# Nanobody mutations at the surface of a Streptomyces alpha-L-rhamnosidase C-terminal domain-containing protein

Sequence of the target, an alpha-L-rhamnosidase C-terminal domain-containing protein from Streptomyces: MRPGDAGYRPFTVRPDARTGVDWARTSIRTLRGRASVDWARSGDSLRLAVEVPVGAEAEVHVPAARRRDTTAPHWAEYVRSEPGHVVYRVPHGRWEFAAKAESG

Starting nanobody (VHH), numbered sequentially along the chain: EVQLVESGGGLVQPGGSLRLSCAASGYTVSIYPMGWYRQAPGKGREFVAAIFRSGGTNYADSVKGRFTISRDNSKNTVYLQMNSLRAEDTAVYYCAADSLRELYGFYWGQGTQVTVSS

A model of the two together, with the target as the first chain:
Amino acid sequence: MRPGDAGYRPFTVRPDARTGVDWARTSIRTLRGRASVDWARSGDSLRLAVEVPVGAEAEVHVPAARRRDTTAPHWAEYVRSEPGHVVYRVPHGRWEFAAKAESG
Amino acid sequence: EVQLVESGGGLVQPGGSLRLSCAASGYTVSIYPMGWYRQAPGKGREFVAAIFRSGGTNYADSVKGRFTISRDNSKNTVYLQMNSLRAEDTAVYYCAADSLRELYGFYWGQGTQVTVSS
């Protein structure tokens, strides 16, 4: 199953940056292969790297209060803002996002 | 085999308009994202616009409000409508498609020259 097929859904990347660690690397299995997520916190900023296998899409939930608090790749489509996250969609490839940490 | 063929470039006065076309084969424009980049002499390629599977779009800040990316799925073709052209828009314009074979990379067309000069 690939983008455009009936019933296709992108997989979700939603890092939990509220953990007690400053970085994490994880992978998930998709219909098209392994996807990976690396995130790292430095000061009041968060960097998020997502690798999406060929033939897949991902919804990336960036921890941030507002869209303007994020930096997204040119090939990332803004989808919506939610409390605590800004949601983007990316095609296959390696994509980097950045976010400012929320105050308070 | 993926082929991207740009057309519609030319010489135009400042404030004028052009419409670029990118005819694709071996690549379905309705399923995968498509975009435009440009390269001025002596400079690197610069993102201009992208259109996504959903029909949503992104634009570089320098062209936002002046350029419009669109597509015609029945013709497997992507367009770039360029209005209010300026001298700094002078460049070779390339159609770009996300590679179906590699995790990092694009298919590129041969490019079409746009020159904005009085």

All structures and binding effects described here are computed predictions, not measurements.

## CDR3 and its neighbouring loops

The first candidate carries L100F/G105D in CDR3, and predicted affinity falls sharply against the starting design. Binder Leu100 only grazes target Val54 and His92, whereas Phe100 lies against target Arg2. Position 105 makes no steady contact as either residue. Binder Pro33, Asp98 and Leu103 lose their packing with target Pro91, His92 and Glu51, respectively. This suggests a disturbed loop, though either mutation could be responsible. The starting design remains the incumbent.

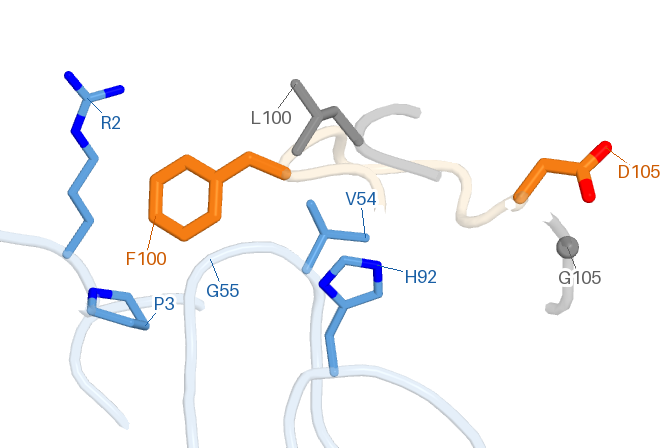
L100F/G105D near target Arg2, Val54 and His92, with old side chains gray, new ones orange and target residues blue. Each close-up shows one of several predicted models, with close polar atoms joined by dashes; the text follows the consensus of the predictions, so the two can differ.

For Y32W/S54Y, in CDR1 and CDR2, the predicted result is weaker binding. Binder Tyr32 brushes target Arg2, while Trp32 rests against target Gly55. Binder Ser54 hydrogen-bonds to target Glu77, and the much longer Tyr54 instead meets target Arg89. The new packing may not repay the lost hydrogen bond, but the two mutations cannot be separated, and neither is kept.

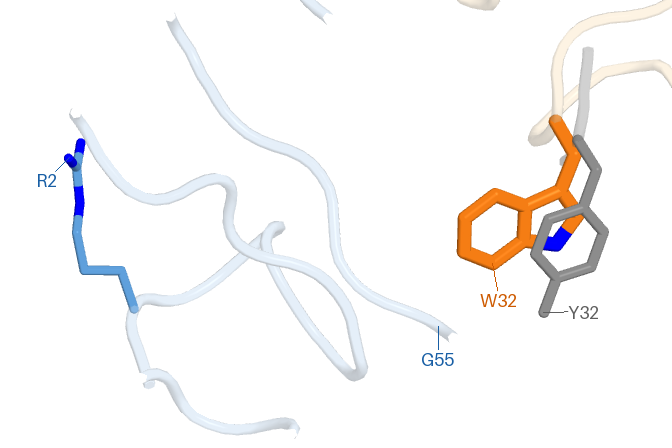
Y32W with target Arg2 and Gly55.

Applied to CDR3, F106Q is predicted to be detrimental to binding. Both Phe106 and Gln106 contact target Trp75, but a flexible polar amide is probably a poorer partner for the indole than a phenyl ring. Binder Arg53 gains a hydrogen bond to target Tyr8, while binder Asn58 loses one to the backbone of target Ala76. Phe106 stays.

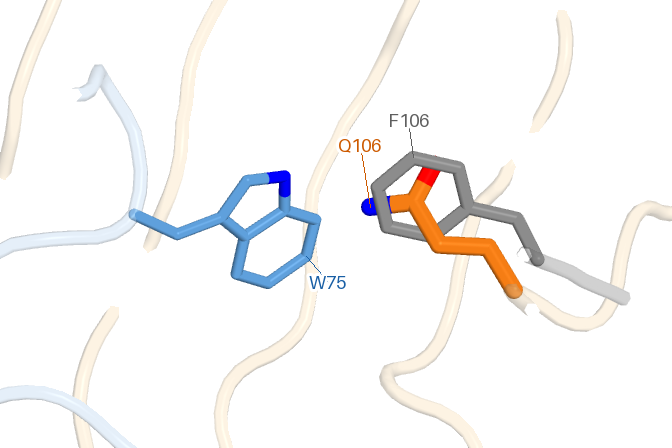
F106Q beside target Trp75.

## CDR2 and the region around target Glu77

The expected effect of F52M/R53L is much weaker binding. In the incumbent, binder Phe52 spans target Trp75, Ala76 and Glu77, and binder Arg53 touches target Pro3 and forms a salt bridge with target Glu57. The candidate removes both the ring and the charge. It cannot be placed reliably on the target, so its contacts are unknown, and it is discarded.

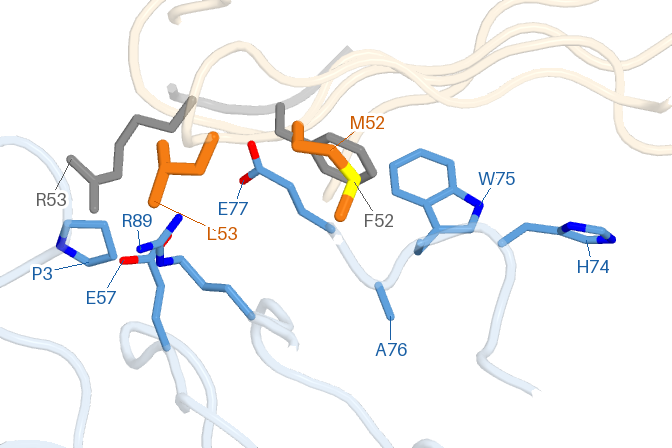
F52M/R53L laid onto the incumbent's pose, with target Pro3, Glu57, Trp75, Ala76 and Glu77.

On this prediction, S54N would make binding far weaker. The short hydroxyl side chain of binder Ser54 hydrogen-bonds to target Glu77. Asparagine can also donate hydrogen bonds, but its greater length and different geometry may not suit the site. With no dependable model of the complex, that remains an inference. Ser54 is retained.

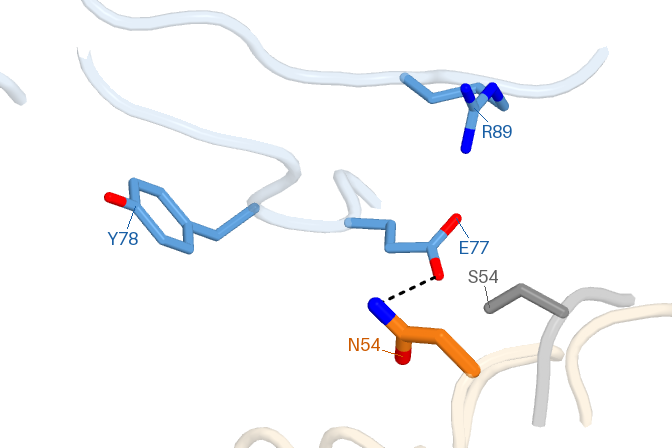
S54N near target Glu77, Tyr78 and Arg89.

## The loops facing target Trp75 and His92

With M34V/L103P, in CDR1 and CDR3, the binder gains predicted affinity. Binder residue 34 scarcely reaches target Trp75 as methionine or valine. Binder Leu103 lies against target Glu51 and Gly93, whereas Pro103 has no steady partner. The gains appear elsewhere: binder Tyr32 meets target His92, and binder Asp98 meets target Trp75. Binder Arg53 also moves its salt bridge from target Glu57 to Asp5. Altered packing beneath CDR1 or a stiffer CDR3 could explain this, and neither mutation can be credited alone. This candidate becomes the incumbent.

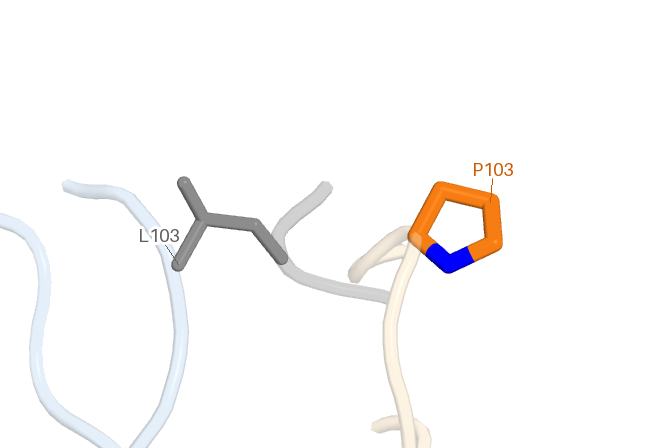
L103P, with the previous binder laid onto the new pose and no target residue near enough to draw.

The next candidate carries P33L/F52R, and predicted affinity drops steeply. Binder Pro33 sits against target Trp75 and Pro91, and binder Phe52 covers target Trp75 through Glu77. Replacing two rings with flexible side chains, one of them charged, plausibly spoils the fit around the tryptophan. No reliable binding pose emerges, and the pair is dropped.

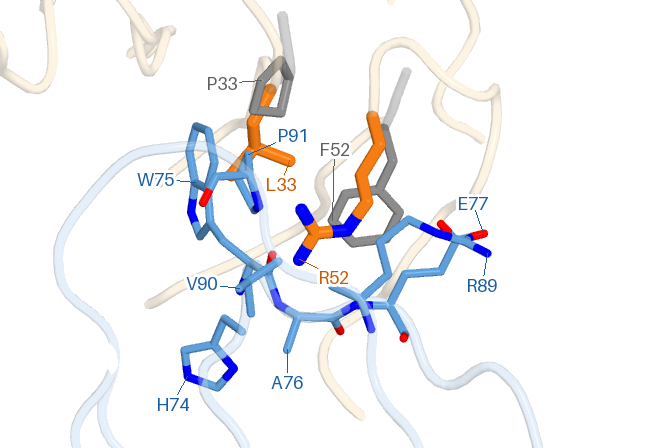
P33L/F52R laid onto the incumbent's pose, with target Trp75, Ala76, Glu77 and Pro91.

For P103Y, the expected result is much poorer binding. Neither proline nor tyrosine at this CDR3 position holds a steady target contact. However, binder Ala96 leaves target Trp75, and binder Asp98 loses a backbone hydrogen bond with target His92. Binder Glu102 no longer sits near the like-charged target Glu51, but any relief is evidently too small. The cost probably arises through the shape of the loop. Pro103 stays.

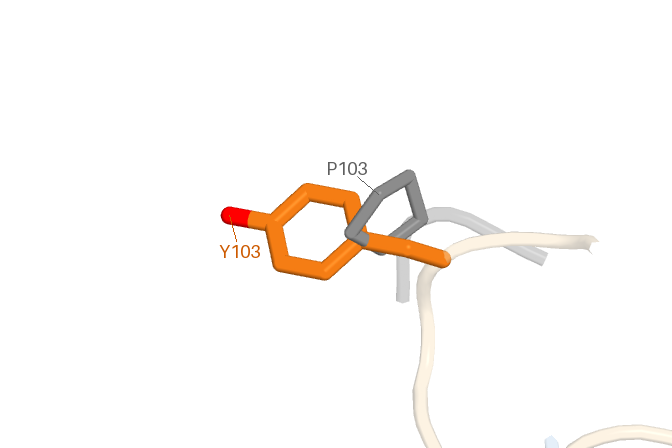
P103Y, with no target residue near enough to draw.

Applied to CDR3, D98P is predicted to be beneficial for binding. Binder Asp98 contacts target Trp75 and His92, hydrogen-bonding to the latter through both side chain and backbone. Pro98 gives up the side-chain bond, keeps the rest and also reaches target Trp95. A rigid, nonpolar ring probably suits this aromatic cluster better than a carboxylate, which is costly to strip of water.

Around it, binder Ala50, Leu100 and Pro103 gain packing with target Trp75, His92 and Glu51, respectively. Binder Ala96 loses its contact with target Trp75, the salt bridge from binder Arg53 to target Asp5 disappears, and binder Glu102 is no longer close to target Glu51. D98P joins M34V/L103P in the incumbent.

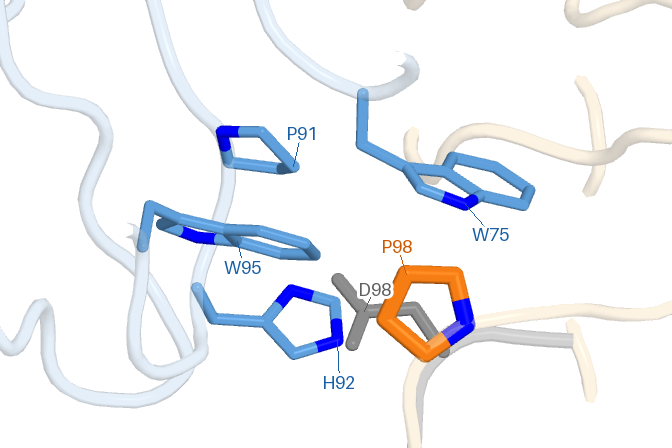
D98P among target Trp75, Pro91, His92 and Trp95.

For A97Y, one residue earlier in CDR3, the predicted effect is weaker binding. Tyr97 makes only the marginal contact with target Trp75 that Ala97 does. Further along the loop, binder Pro103 loses its packing with target Glu51 and its main-chain hydrogen bond with target Arg94. The added bulk appears to shift CDR3 without contributing useful surface, and Ala97 is kept.

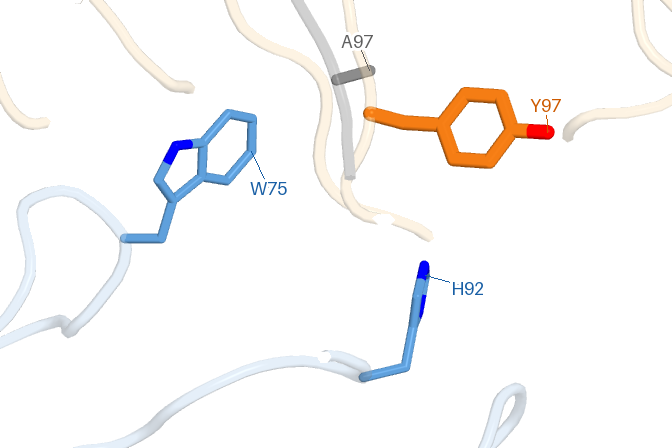
A97Y near target Trp75 and His92.

On this prediction, F52R/A96F would weaken binding greatly. Binder Phe52 again loses the ring that covers target Trp75, Ala76 and Glu77, while binder Ala96, at the fringe of target Trp75, becomes much larger. The model finds no trustworthy arrangement of the complex. Both candidates containing Arg52 behave this way, which casts suspicion on it without isolating it. The incumbent stands.

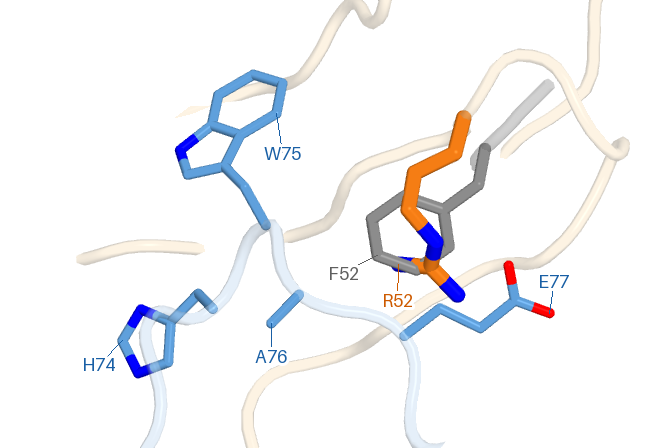
F52R with target His74, Trp75, Ala76 and Glu77.

## CDR2 beside target Glu57 and Glu77

With S54T, predicted affinity is neither gained nor lost to any clear degree. Binder Thr54 preserves the serine's hydrogen bond to target Glu77 and adds packing with the same residue. Binder Arg53 gains packing and a salt bridge with target Glu57, but also approaches the like-charged target Arg89. Alongside the asparagine and tyrosine candidates, this suggests that position 54 suits a short side chain bearing a hydroxyl. The incumbent keeps serine.

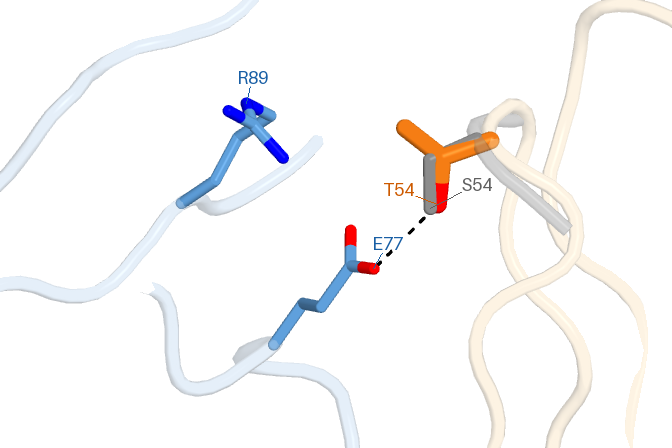
S54T with target Glu77 and Arg89.

The following candidate carries R53V, and predicted affinity is essentially flat. Binder Arg53 rests against target Tyr8 in the incumbent, and Val53 contacts target Pro3 instead. The arginine has changed partners from one model to another, so its charge seems dispensable here. By inference, F52M is the likelier source of the earlier F52M/R53L result, although neither mutation was tested alone. R53V is not adopted.

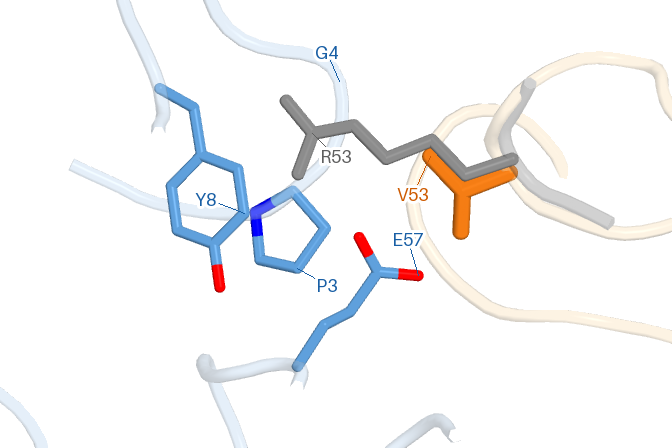
R53V near target Pro3, Tyr8 and Glu57.

## Aromatic contacts across the binding face

For G35W, at the end of CDR1, the computed result is far weaker binding. Binder Gly35 lies just within reach of target Trp75, and Trp35 presses against target Trp75 and Pro91. In exchange, binder Pro33 and Ala50 lose contact with target Trp75, and binder Asn58 loses its hydrogen bond to the backbone of target Ala76. Glycine probably leaves room for the target's indole, which a large side chain crowds. Gly35 stays.

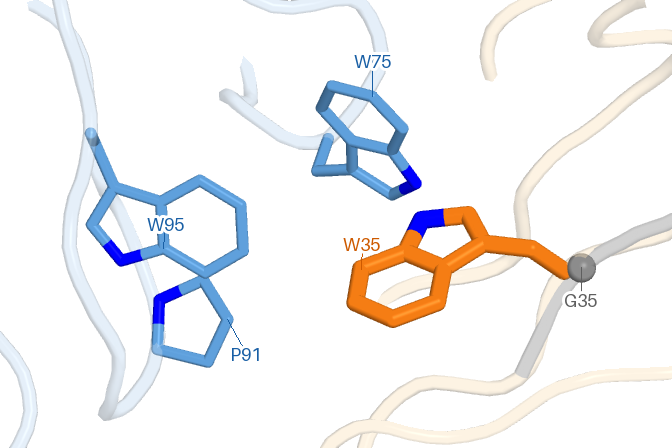
G35W with target Trp75, Pro91 and Trp95.

Applied to CDR3, F106Y is predicted to be roughly neutral for binding. Binder Phe106 touches target Trp75 and Trp95, while Tyr106 retains only the Trp75 contact. Given the result with glutamine, an aromatic ring next to target Trp75 seems to be the main requirement. The hydroxyl brings no evident advantage, and the incumbent is unchanged.

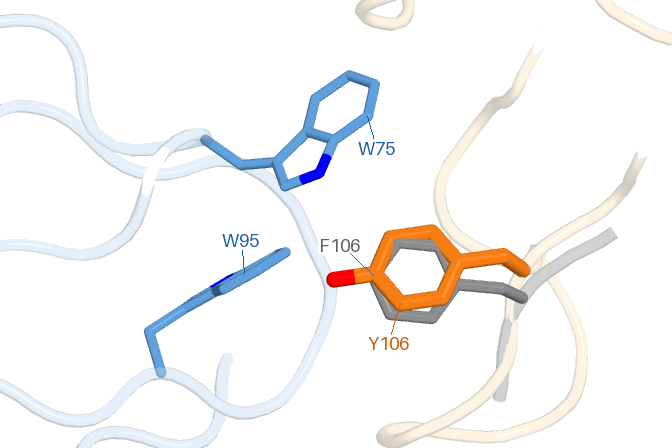
F106Y with target Trp75 and Trp95.

The expected effect of Y32N/P103F is that binding weakens. Binder Asn32 still meets target His92, though with a smaller surface than tyrosine offers. Binder Phe103 keeps the proline's contact with target Glu51 and main-chain hydrogen bond with target Arg94, and adds target Gly93. Binder Arg53 gains packing with target Glu57, but binder Pro98 loses its packing with target His92. A looser fit around that histidine could explain the result, with either mutation as the cause. Neither is carried forward.

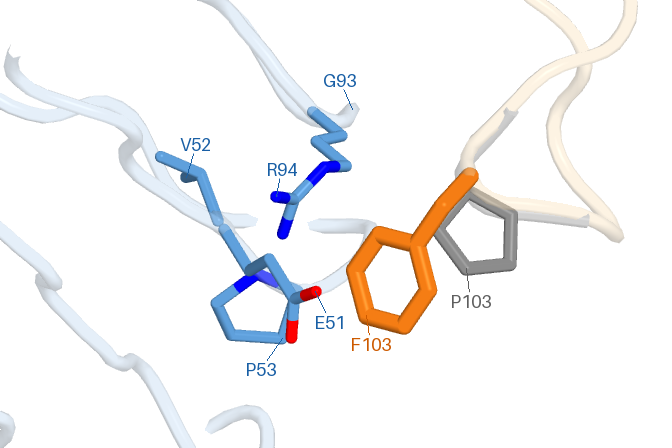
P103F with target Glu51, Gly93 and Arg94.

On this prediction, P103L/Y104P would make binding little different. Binder Leu103 contacts target Gly93 but lacks the proline's contacts with target Glu51 and Arg94. Binder Tyr104 lies along target Arg94, which Pro104 only skims. The contacts do not explain why these losses cost so little, though the relocated proline may preserve some loop rigidity. The incumbent is retained.

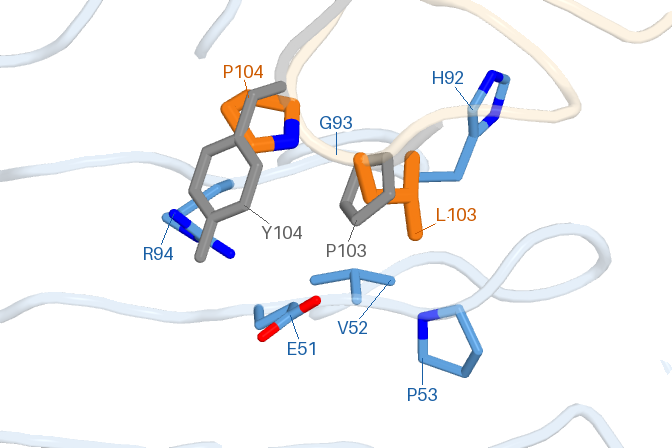
P103L/Y104P beside target Glu51, Gly93 and Arg94.

With P33Y/R53D, much of the predicted affinity is lost. Like the proline, binder Tyr33 contacts target Trp75 and Pro91, and it adds a hydrogen bond to target Glu57. Binder Asp53 gives up the arginine's contact with target Tyr8 and puts a negative charge near that same glutamate. Binder Tyr104 gains target Glu51, but binder Pro98, Leu100 and Pro103 lose packing with target Trp95, His92 and Glu51, respectively. Charge repulsion and displacement by the larger ring are both plausible, and the candidate is set aside.

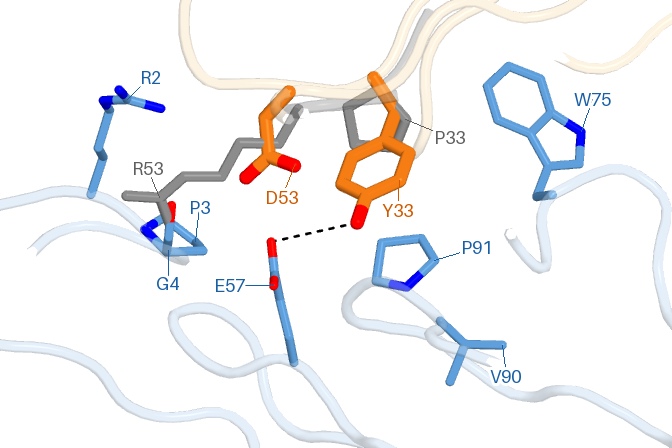
P33Y/R53D with target Pro3, Glu57, Trp75 and Pro91.

A further candidate carries F52N in CDR2, and predicted affinity goes far down. Binder Asn52 hydrogen-bonds to target Glu77 but loses the phenyl ring's packing across target Trp75, Ala76 and Glu77. Binder Ser54 also loses its own hydrogen bond to that glutamate, so one polar contact merely replaces another. This single mutation supports the inference from the methionine and arginine candidates that the broad ring matters. Phe52 is kept.

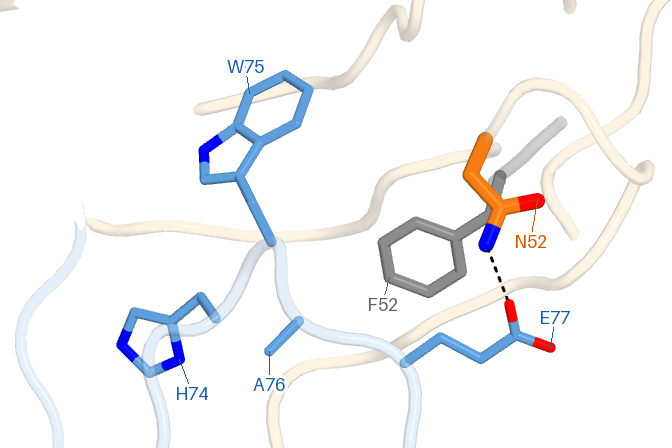
F52N with target His74, Trp75, Ala76 and Glu77.

## The interface as a whole

The best design carries M34V/D98P/L103P. It is predicted to bind far better than the starting nanobody, and its interface is modelled with confidence.

Final sequence: EVQLVESGGGLVQPGGSLRLSCAASGYTVSIYPVGWYRQAPGKGREFVAAIFRSGGTNYADSVKGRFTISRDNSKNTVYLQMNSLRAEDTAVYYCAAPSLREPYGFYWGQGTQVTVSS

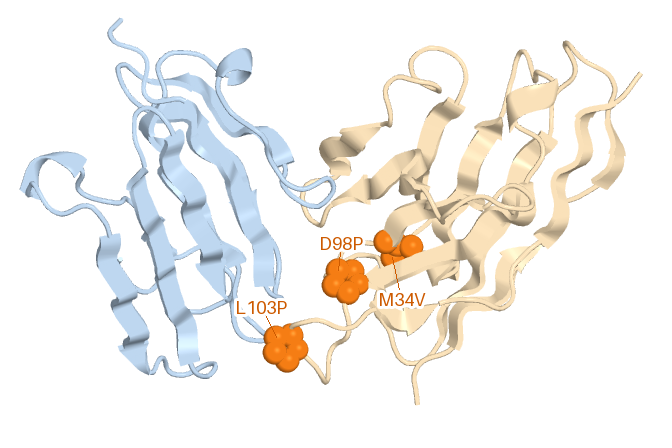
The final complex, with the target pale blue, the binder pale orange and the side chains that differ from the start shown as orange spheres.

The predictions favor a largely nonpolar enclosure for target Trp75, formed by binder Pro33, Tyr37, Ala50, Phe52, Pro98 and Phe106. They favor phenylalanine at 52, phenylalanine or tyrosine at 106, and glycine at 35 to leave room. Proline at 98, which also contacts target His92 and Trp95, is the one gain traced to a single mutation. Binder Tyr37 and Phe47, the latter against target His74, supply framework contacts that were never varied.

Around this core, the models favor serine or threonine at binder position 54 for a hydrogen bond to target Glu77. They also retain hydrogen bonds from binder Asn58 to the backbone of target His74 and Ala76, and from the backbone of binder Pro98 and Ser99 to target His92. The edges allow more choice: binder position 53 accepts arginine or valine, and positions 103 and 104 accept Pro-Tyr or Leu-Pro.

The predictions disfavor large aromatic residues at binder positions 35, 97 and 103, polar amides at 52 and 106, and asparagine at 54. Replacing binder Pro33 or placing an acid near target Glu57 also looks unfavorable, though both were tested only alongside other mutations.